# Charge and Side-Chain Packing at a Minibinder Interface

This site on the bacterial UPF0102 protein DIW17_09350 poses a mixed chemical problem. Small alanine and glycine residues leave hollows along a helix, flanked by tyrosine and leucine, while arginine and lysine side chains stand close by. A binder must cover the nonpolar surface without leaving those positive charges stripped of water and unpaired.

Target sequence: MQDDRKSLGKWGEEQSCSFLEADGYRILRRNYKCRIGEIDIIARKGEQLVFVEVKTRRTASYGRPGEAVNYRKQAKLTGTALYFLNDTGWKDVSCRFDVLEVKAQSDGTFLINHIEDAFQAATGKYYY

Starting minibinder, 74 residues: MKAEEYLKWLRRIIPNEEEFVKFIKEVAEEDGISEEEAYEEFIEDAAEIMKIFGVSPEKAKEELKEFVKIVKSQ

All structures and binding outcomes here are computed rather than measured, with outcomes reflecting how a model scores the interface.

Initially, the binder lays Trp9 (helix 1), Phe23 (helix 2), and Ile49, Ile52 and Phe53 (helix 3) along the target helix. Its Glu30, Asp31, Glu41, Asp45 and Glu48 form salt bridges among the target's Arg35, Arg72 and Lys76. Each round applies two substitutions to the best binder so far, called the reference, so an outcome belongs to the pair.

## 1. Tyr6 and Glu44

With Tyr6 to Glu and Glu44 to Pro, the variant scores far below the starting design. Originally, Tyr6 in helix 1 has no stable target contact, and Glu44 only grazes the target's Arg35. The variant cannot be placed reliably. Contacts explain little here, but proline lacks a backbone amide hydrogen and may disrupt helix 3.

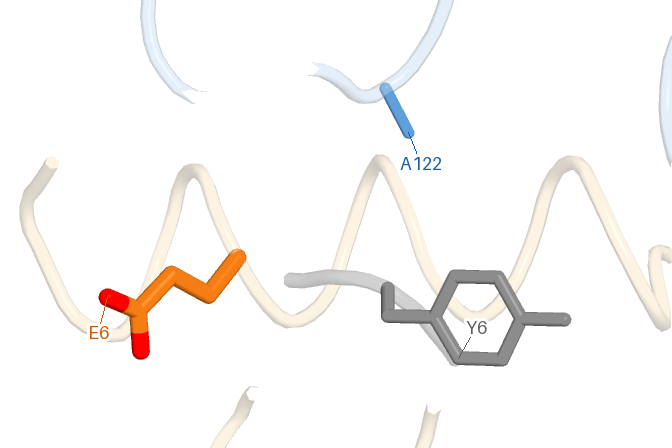
Tyr6 to Glu near target Ala122, overlaid on the reference pose, with the old side chain gray, the new one orange and the target blue. The close-ups each come from a single predicted structure, whose polar contacts are dashed; the discussion ignores those that don't recur across predictions.

## 2. Tyr6 and Phe23

Tyr6 to Met with Phe23 to Val is predicted to weaken binding. In the reference, the Phe23 ring rests against target Tyr71, Arg72 and Ala75. Valine is shorter and less suited to a helix, so it probably covers this patch poorly, although the variant's pose is uncertain.

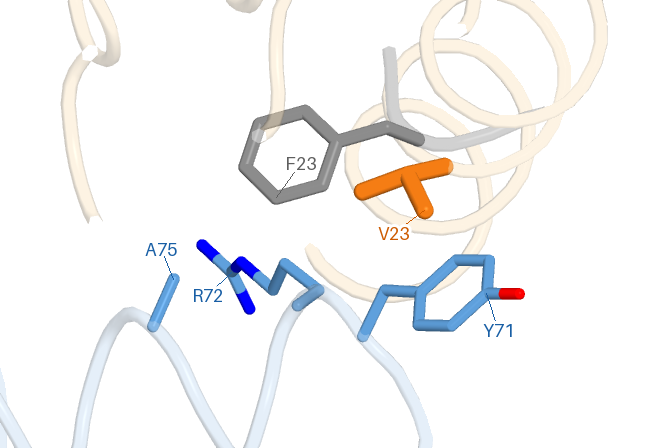
Phe23 to Val, overlaid on the reference pose, with target Tyr71, Arg72 and Ala75.

## 3. Glu26 and Asp45

After Glu26 to Asp and Asp45 to Leu, predicted binding is reduced. Glu26 in helix 2 originally touches target Asn70, while Asp45 pairs with target Arg35 and Lys76. No dependable pose emerges, but leucine cannot form salt bridges, and the shorter aspartate may lose reach.

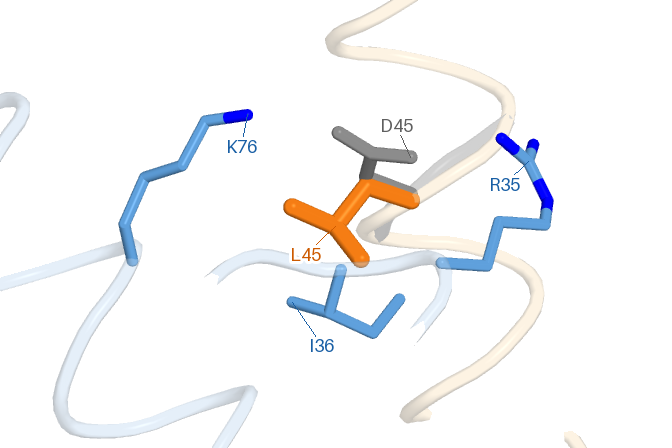
Asp45 to Leu, overlaid on the reference pose, with target Arg35, Ile36 and Lys76.

## 4. Ile13 and Glu26

The combination of Ile13 to Val and Glu26 to Pro is inferior by the score. Ile13, in helix 1, only brushes target Tyr71 and Gln74 in the reference. The new contacts are uncertain; plausibly, proline distorts helix 2 where glutamate met target Asn70.

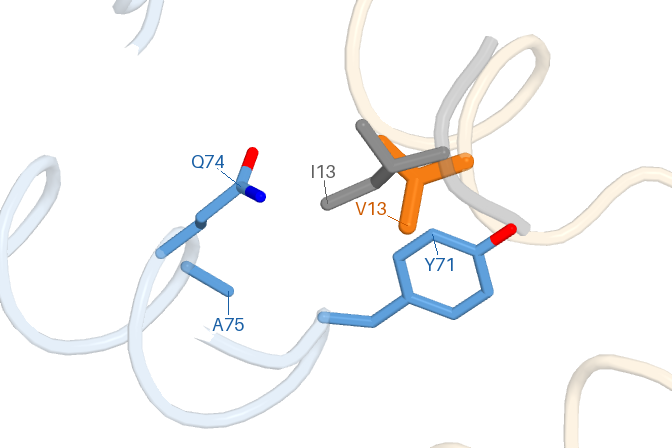
Ile13 to Val, overlaid on the reference pose, with target Tyr71, Gln74 and Ala75.

## 5. Glu41 and Asp45

Glu41 to Asp and Asp45 to Leu together are predicted to destabilize the complex. One shortens the acid paired with target Arg72; the other removes the charge facing target Arg35 and Lys76. The pose is unresolved. Two losses involving Leu45 suggest that an acid is useful here, though neither isolates it.

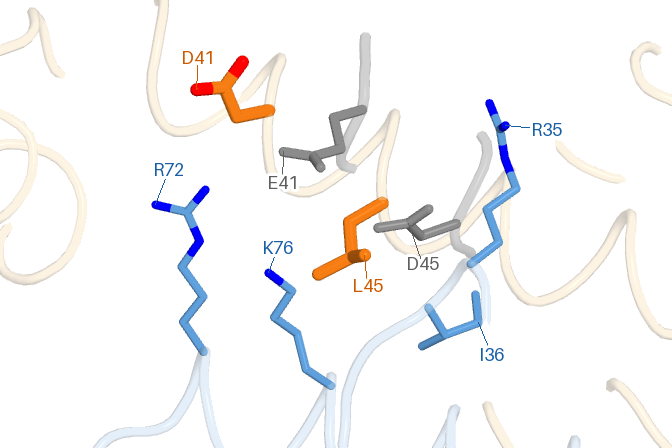
Asp45 to Leu and Glu41 to Asp, with target Arg35, Ile36, Arg72 and Lys76.

## 6. Tyr6 and Arg12

A variant carrying Tyr6 to Leu and Arg12 to Lys scores below the reference. Between them, the original helix 1 residues offer only a glancing contact, from Arg12 to target Gln120. With no reliable placement for the variant, the contacts leave this loss unexplained.

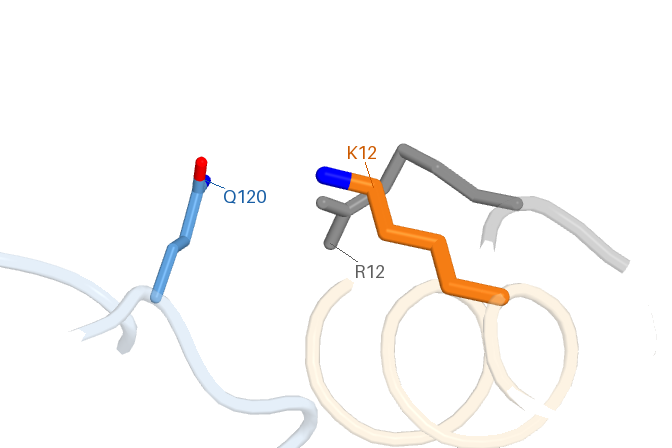
Arg12 to Lys, overlaid on the reference pose, with target Gln120.

## 7. Trp9 and Glu30

Trp9 to Ile with Glu30 to Tyr reduces predicted binding. In the reference, Trp9 spans target Gln74, Ala75, Thr78 and Ala122, and Glu30 forms an ion pair with target Arg72. The new arrangement is uncertain, and losing either the broad ring or the charge could be responsible.

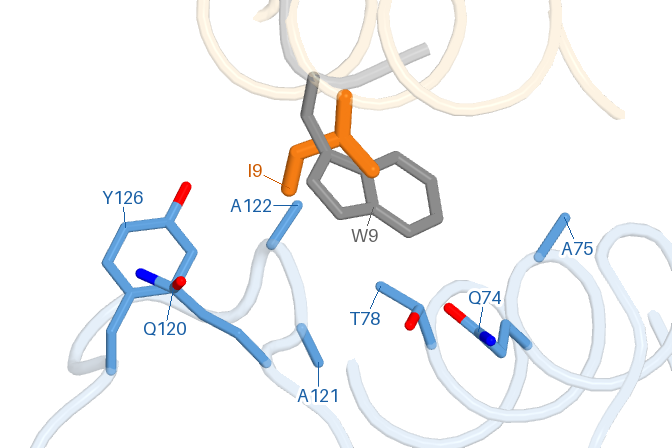
Trp9 to Ile, overlaid on the reference pose, with target Gln74, Ala75, Thr78, Gln120, Ala121, Ala122 and Tyr126.

## 8. Trp9 and Val27

Pairing Trp9 to Tyr with Val27 to Lys is predicted to weaken binding. Tyrosine keeps a ring at position 9 but adds a hydroxyl that may need a partner. Lysine replaces a valine lying against target Arg72 and may be repelled. No trustworthy pose is available to separate these possibilities.

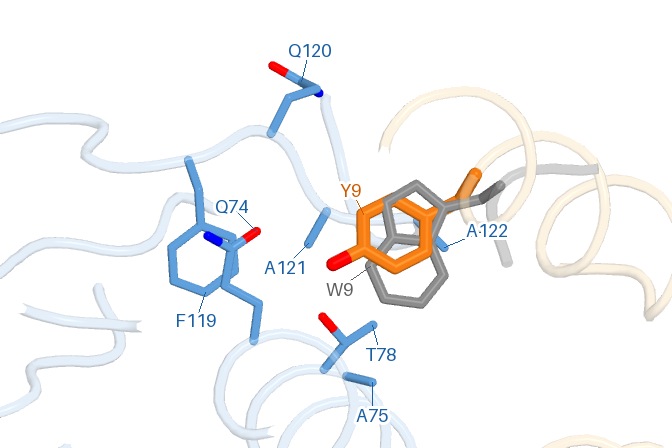
Trp9 to Tyr, with target Gln74, Ala75, Thr78, Phe119, Gln120, Ala121 and Ala122.

## 9. Val27 and Phe53

With Val27 to Trp and Phe53 to Leu, predicted binding is greatly improved, and this variant becomes the reference. Where valine meets only target Arg72, tryptophan also reaches Lys76. An indole suits such residues, offering a broad, electron-rich face to their aliphatic stems and charged ends.

Leu53 gives up the contact that phenylalanine made with target Leu82. Binder Glu19, Glu26 and Glu41 also loosen or lose their hold on target Tyr71, Asn70 and Arg72, respectively. The wider coverage by Trp27 plausibly outweighs these losses.

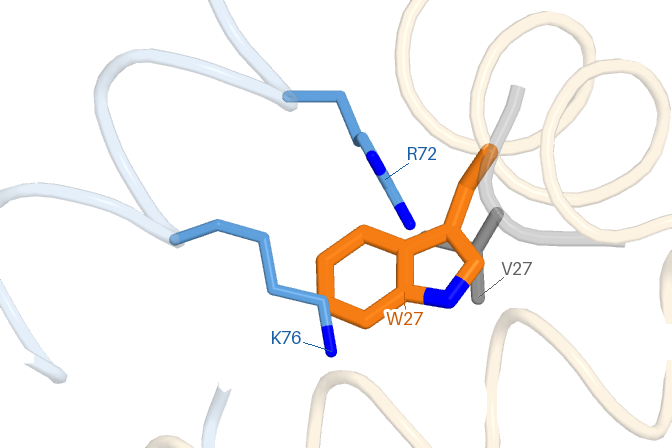
Val27 to Trp, with target Arg72 and Lys76.

## 10. Arg12 and Asp31

Arg12 to Ala with Asp31 to Glu scores below the new reference. Neither residue at position 12 contacts the target consistently. Glu31, in helix 2, keeps the salt bridge to target Arg72 and adds packing against it, so the contacts do not account for the decline.

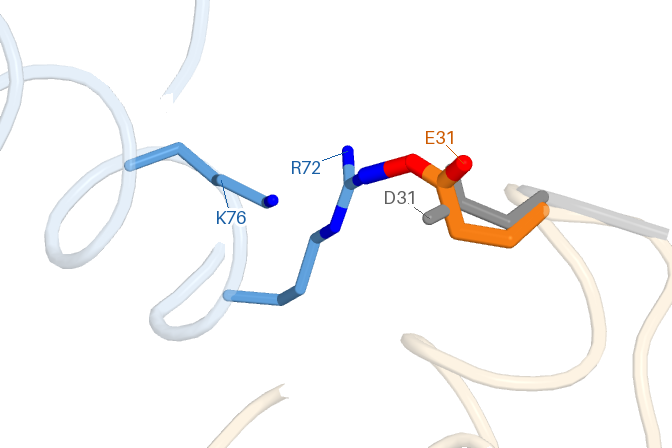
Asp31 to Glu, with target Arg72 and Lys76.

## 11. Phe23 and Glu48

Phe23 to Leu and Glu48 to Lys are predicted to destabilize the complex severely. The first removes the ring over target Tyr71, Arg72 and Ala75. The second reverses the charge of a residue that lies against target Ile36 and pairs with Arg35. Repulsion may compound poorer packing, though the variant has no reliable pose.

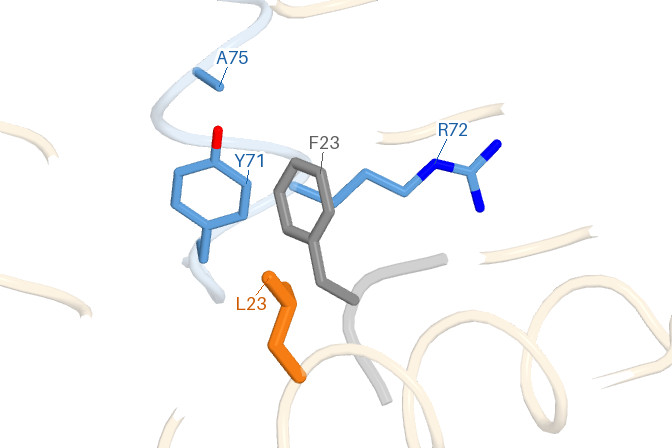
Phe23 to Leu, with target Tyr71, Arg72 and Ala75.

## 12. Trp27 and Ile49

The variant with Trp27 to Ile and Ile49 to Val is inferior by the score. Ile27 retains target Arg72 but misses Lys76. Whereas Ile49 fits against target Ile36 and Gly79, valine only skims them and Leu82. Binder Glu41 regains its salt bridge to target Arg72, apparently too little to offset two smaller side chains.

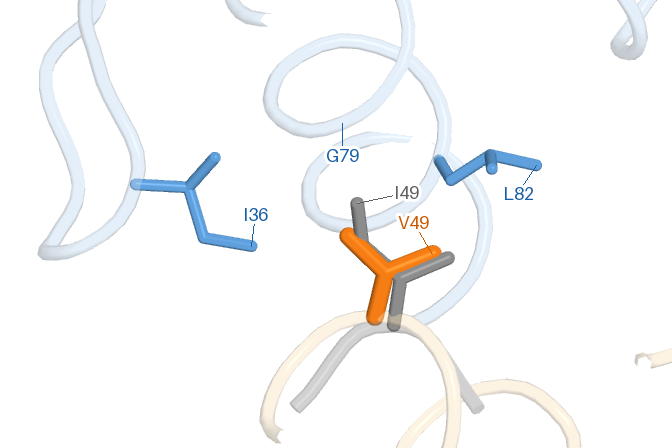
Ile49 to Val, with target Ile36, Gly79 and Leu82.

## 13. Trp9 and Ile13

Following Trp9 to Leu and Ile13 to Leu, predicted binding is reduced. In the current reference, Trp9 covers target Gln74, Ala75, Thr78, Ala121 and Ala122 and hydrogen-bonds to the Gln120 backbone. Leu9 instead meets target Thr78 and Leu82, while position 13 moves from target Tyr71 to Gln74.

The binder shifts, bringing its Glu5 and Tyr6 into contact but costing Phe23, Trp27 and Glu48 part of their packing. A ring at position 9 may therefore help seat the other helices.

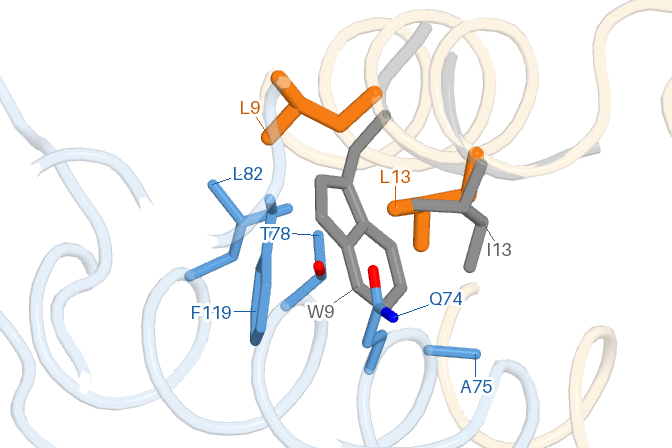
Trp9 to Leu and Ile13 to Leu, with the old binder overlaid on the new pose, beside target Gln74, Ala75, Thr78, Leu82 and Phe119.

## 14. Phe23 and Trp27

Phe23 to Leu with Trp27 to Lys scores far below the reference. Leu23 loses target Ala75 and hardly reaches Tyr71 and Arg72; Lys27 loses target Lys76 and only grazes Arg72. The hydrogen bond from binder Glu30 to target Asn70 also disappears, as do the salt bridges from Asp31 and Asp45 to target Arg72 and Lys76, respectively. The two rings seem to support the surrounding polar network.

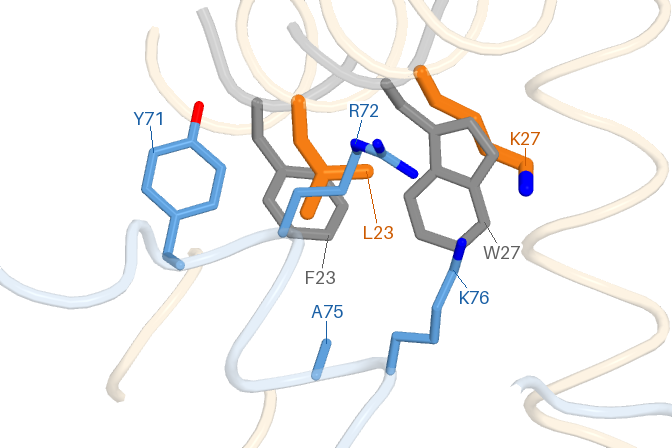
Phe23 to Leu and Trp27 to Lys, with target Tyr71, Arg72, Ala75 and Lys76.

## 15. Trp9 and Glu19

Trp9 to Phe with Glu19 to Gly is predicted to strengthen binding greatly, and both substitutions enter the reference. Phe9 keeps target Gln74, Ala75, Thr78 and Ala121, giving up Ala122 and the hydrogen bond to Gln120. Binder Arg12 now hydrogen-bonds to the target backbone at Gln120 and Ala121, and binder Met1 gains contact with Ala121.

The smaller ring may let these neighbors approach the target loop. Gly19, in helix 2, loses only a faint contact with target Tyr71, but it may also contribute.

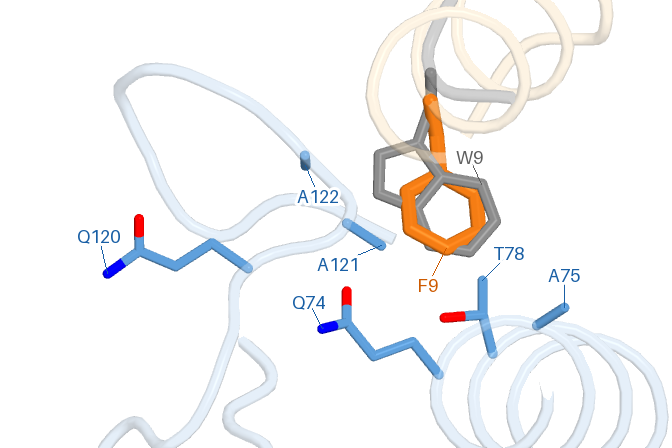
Trp9 to Phe, with target Gln74, Ala75, Thr78, Gln120, Ala121 and Ala122.

## 16. Tyr6 and Phe9

With Tyr6 to Ile and Phe9 to Ile, predicted binding is sharply reduced. In the reference, Tyr6 just reaches target Leu82, while Phe9 covers the patch around target Ala75 and Thr78. The variant's placement is uncertain. Two β-branched residues may weaken helix 1, and isoleucine probably cannot reproduce the ring's flat fit.

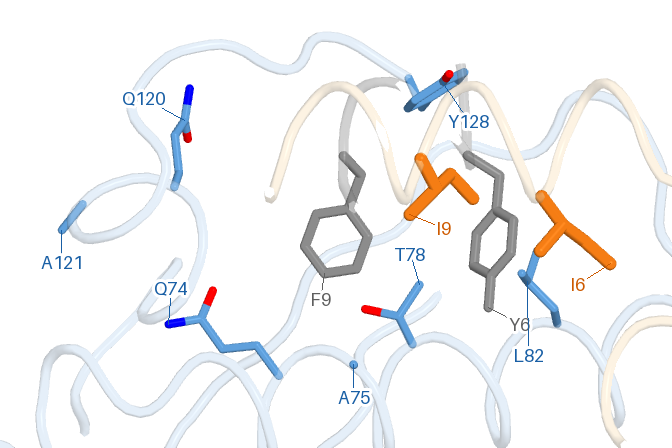
Phe9 to Ile and Tyr6 to Ile, with target Gln74, Ala75, Thr78, Leu82, Gln120, Ala121 and Tyr128.

## The resulting design and the demands of the site

The best design is that of round 15, carrying Trp9 to Phe, Glu19 to Gly, Val27 to Trp and Phe53 to Leu. It scores far above the start, and its interface is predicted with confidence.

Final sequence: MKAEEYLKFLRRIIPNEEGFVKFIKEWAEEDGISEEEAYEEFIEDAAEIMKILGVSPEKAKEELKEFVKIVKSQ

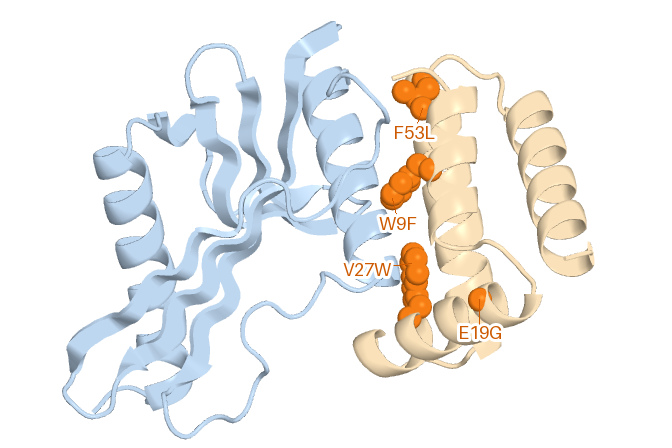
The final complex, with the target pale blue, the binder pale orange and side chains that differ from the start as orange spheres.

Although every comparison involves paired substitutions, the predictions favor three aromatic anchors on the binder: Phe9 over target Ala75 and Thr78, Phe23 against target Tyr71, Arg72 and Ala75, and Trp27 across target Arg72 and Lys76. The binder's Met1, Ile13, Ile49 and Ile52 extend this nonpolar face.

Around it, the favored design answers positive charge with acids: Glu30 and Asp31 for target Arg72, Asp45 for target Lys76, and Glu48 for target Arg35. Binder Arg12 donates hydrogen bonds to the target's loop backbone.

The predictions disfavor designs that trade the anchor rings for aliphatic side chains, put lysine or leucine in place of acids facing Arg35, bring lysine against target Arg72, or insert proline into the contacting helices. Every variant replacing binder Tyr6 also fares worse, so sparse contact alone is weak grounds for treating a position as free to change.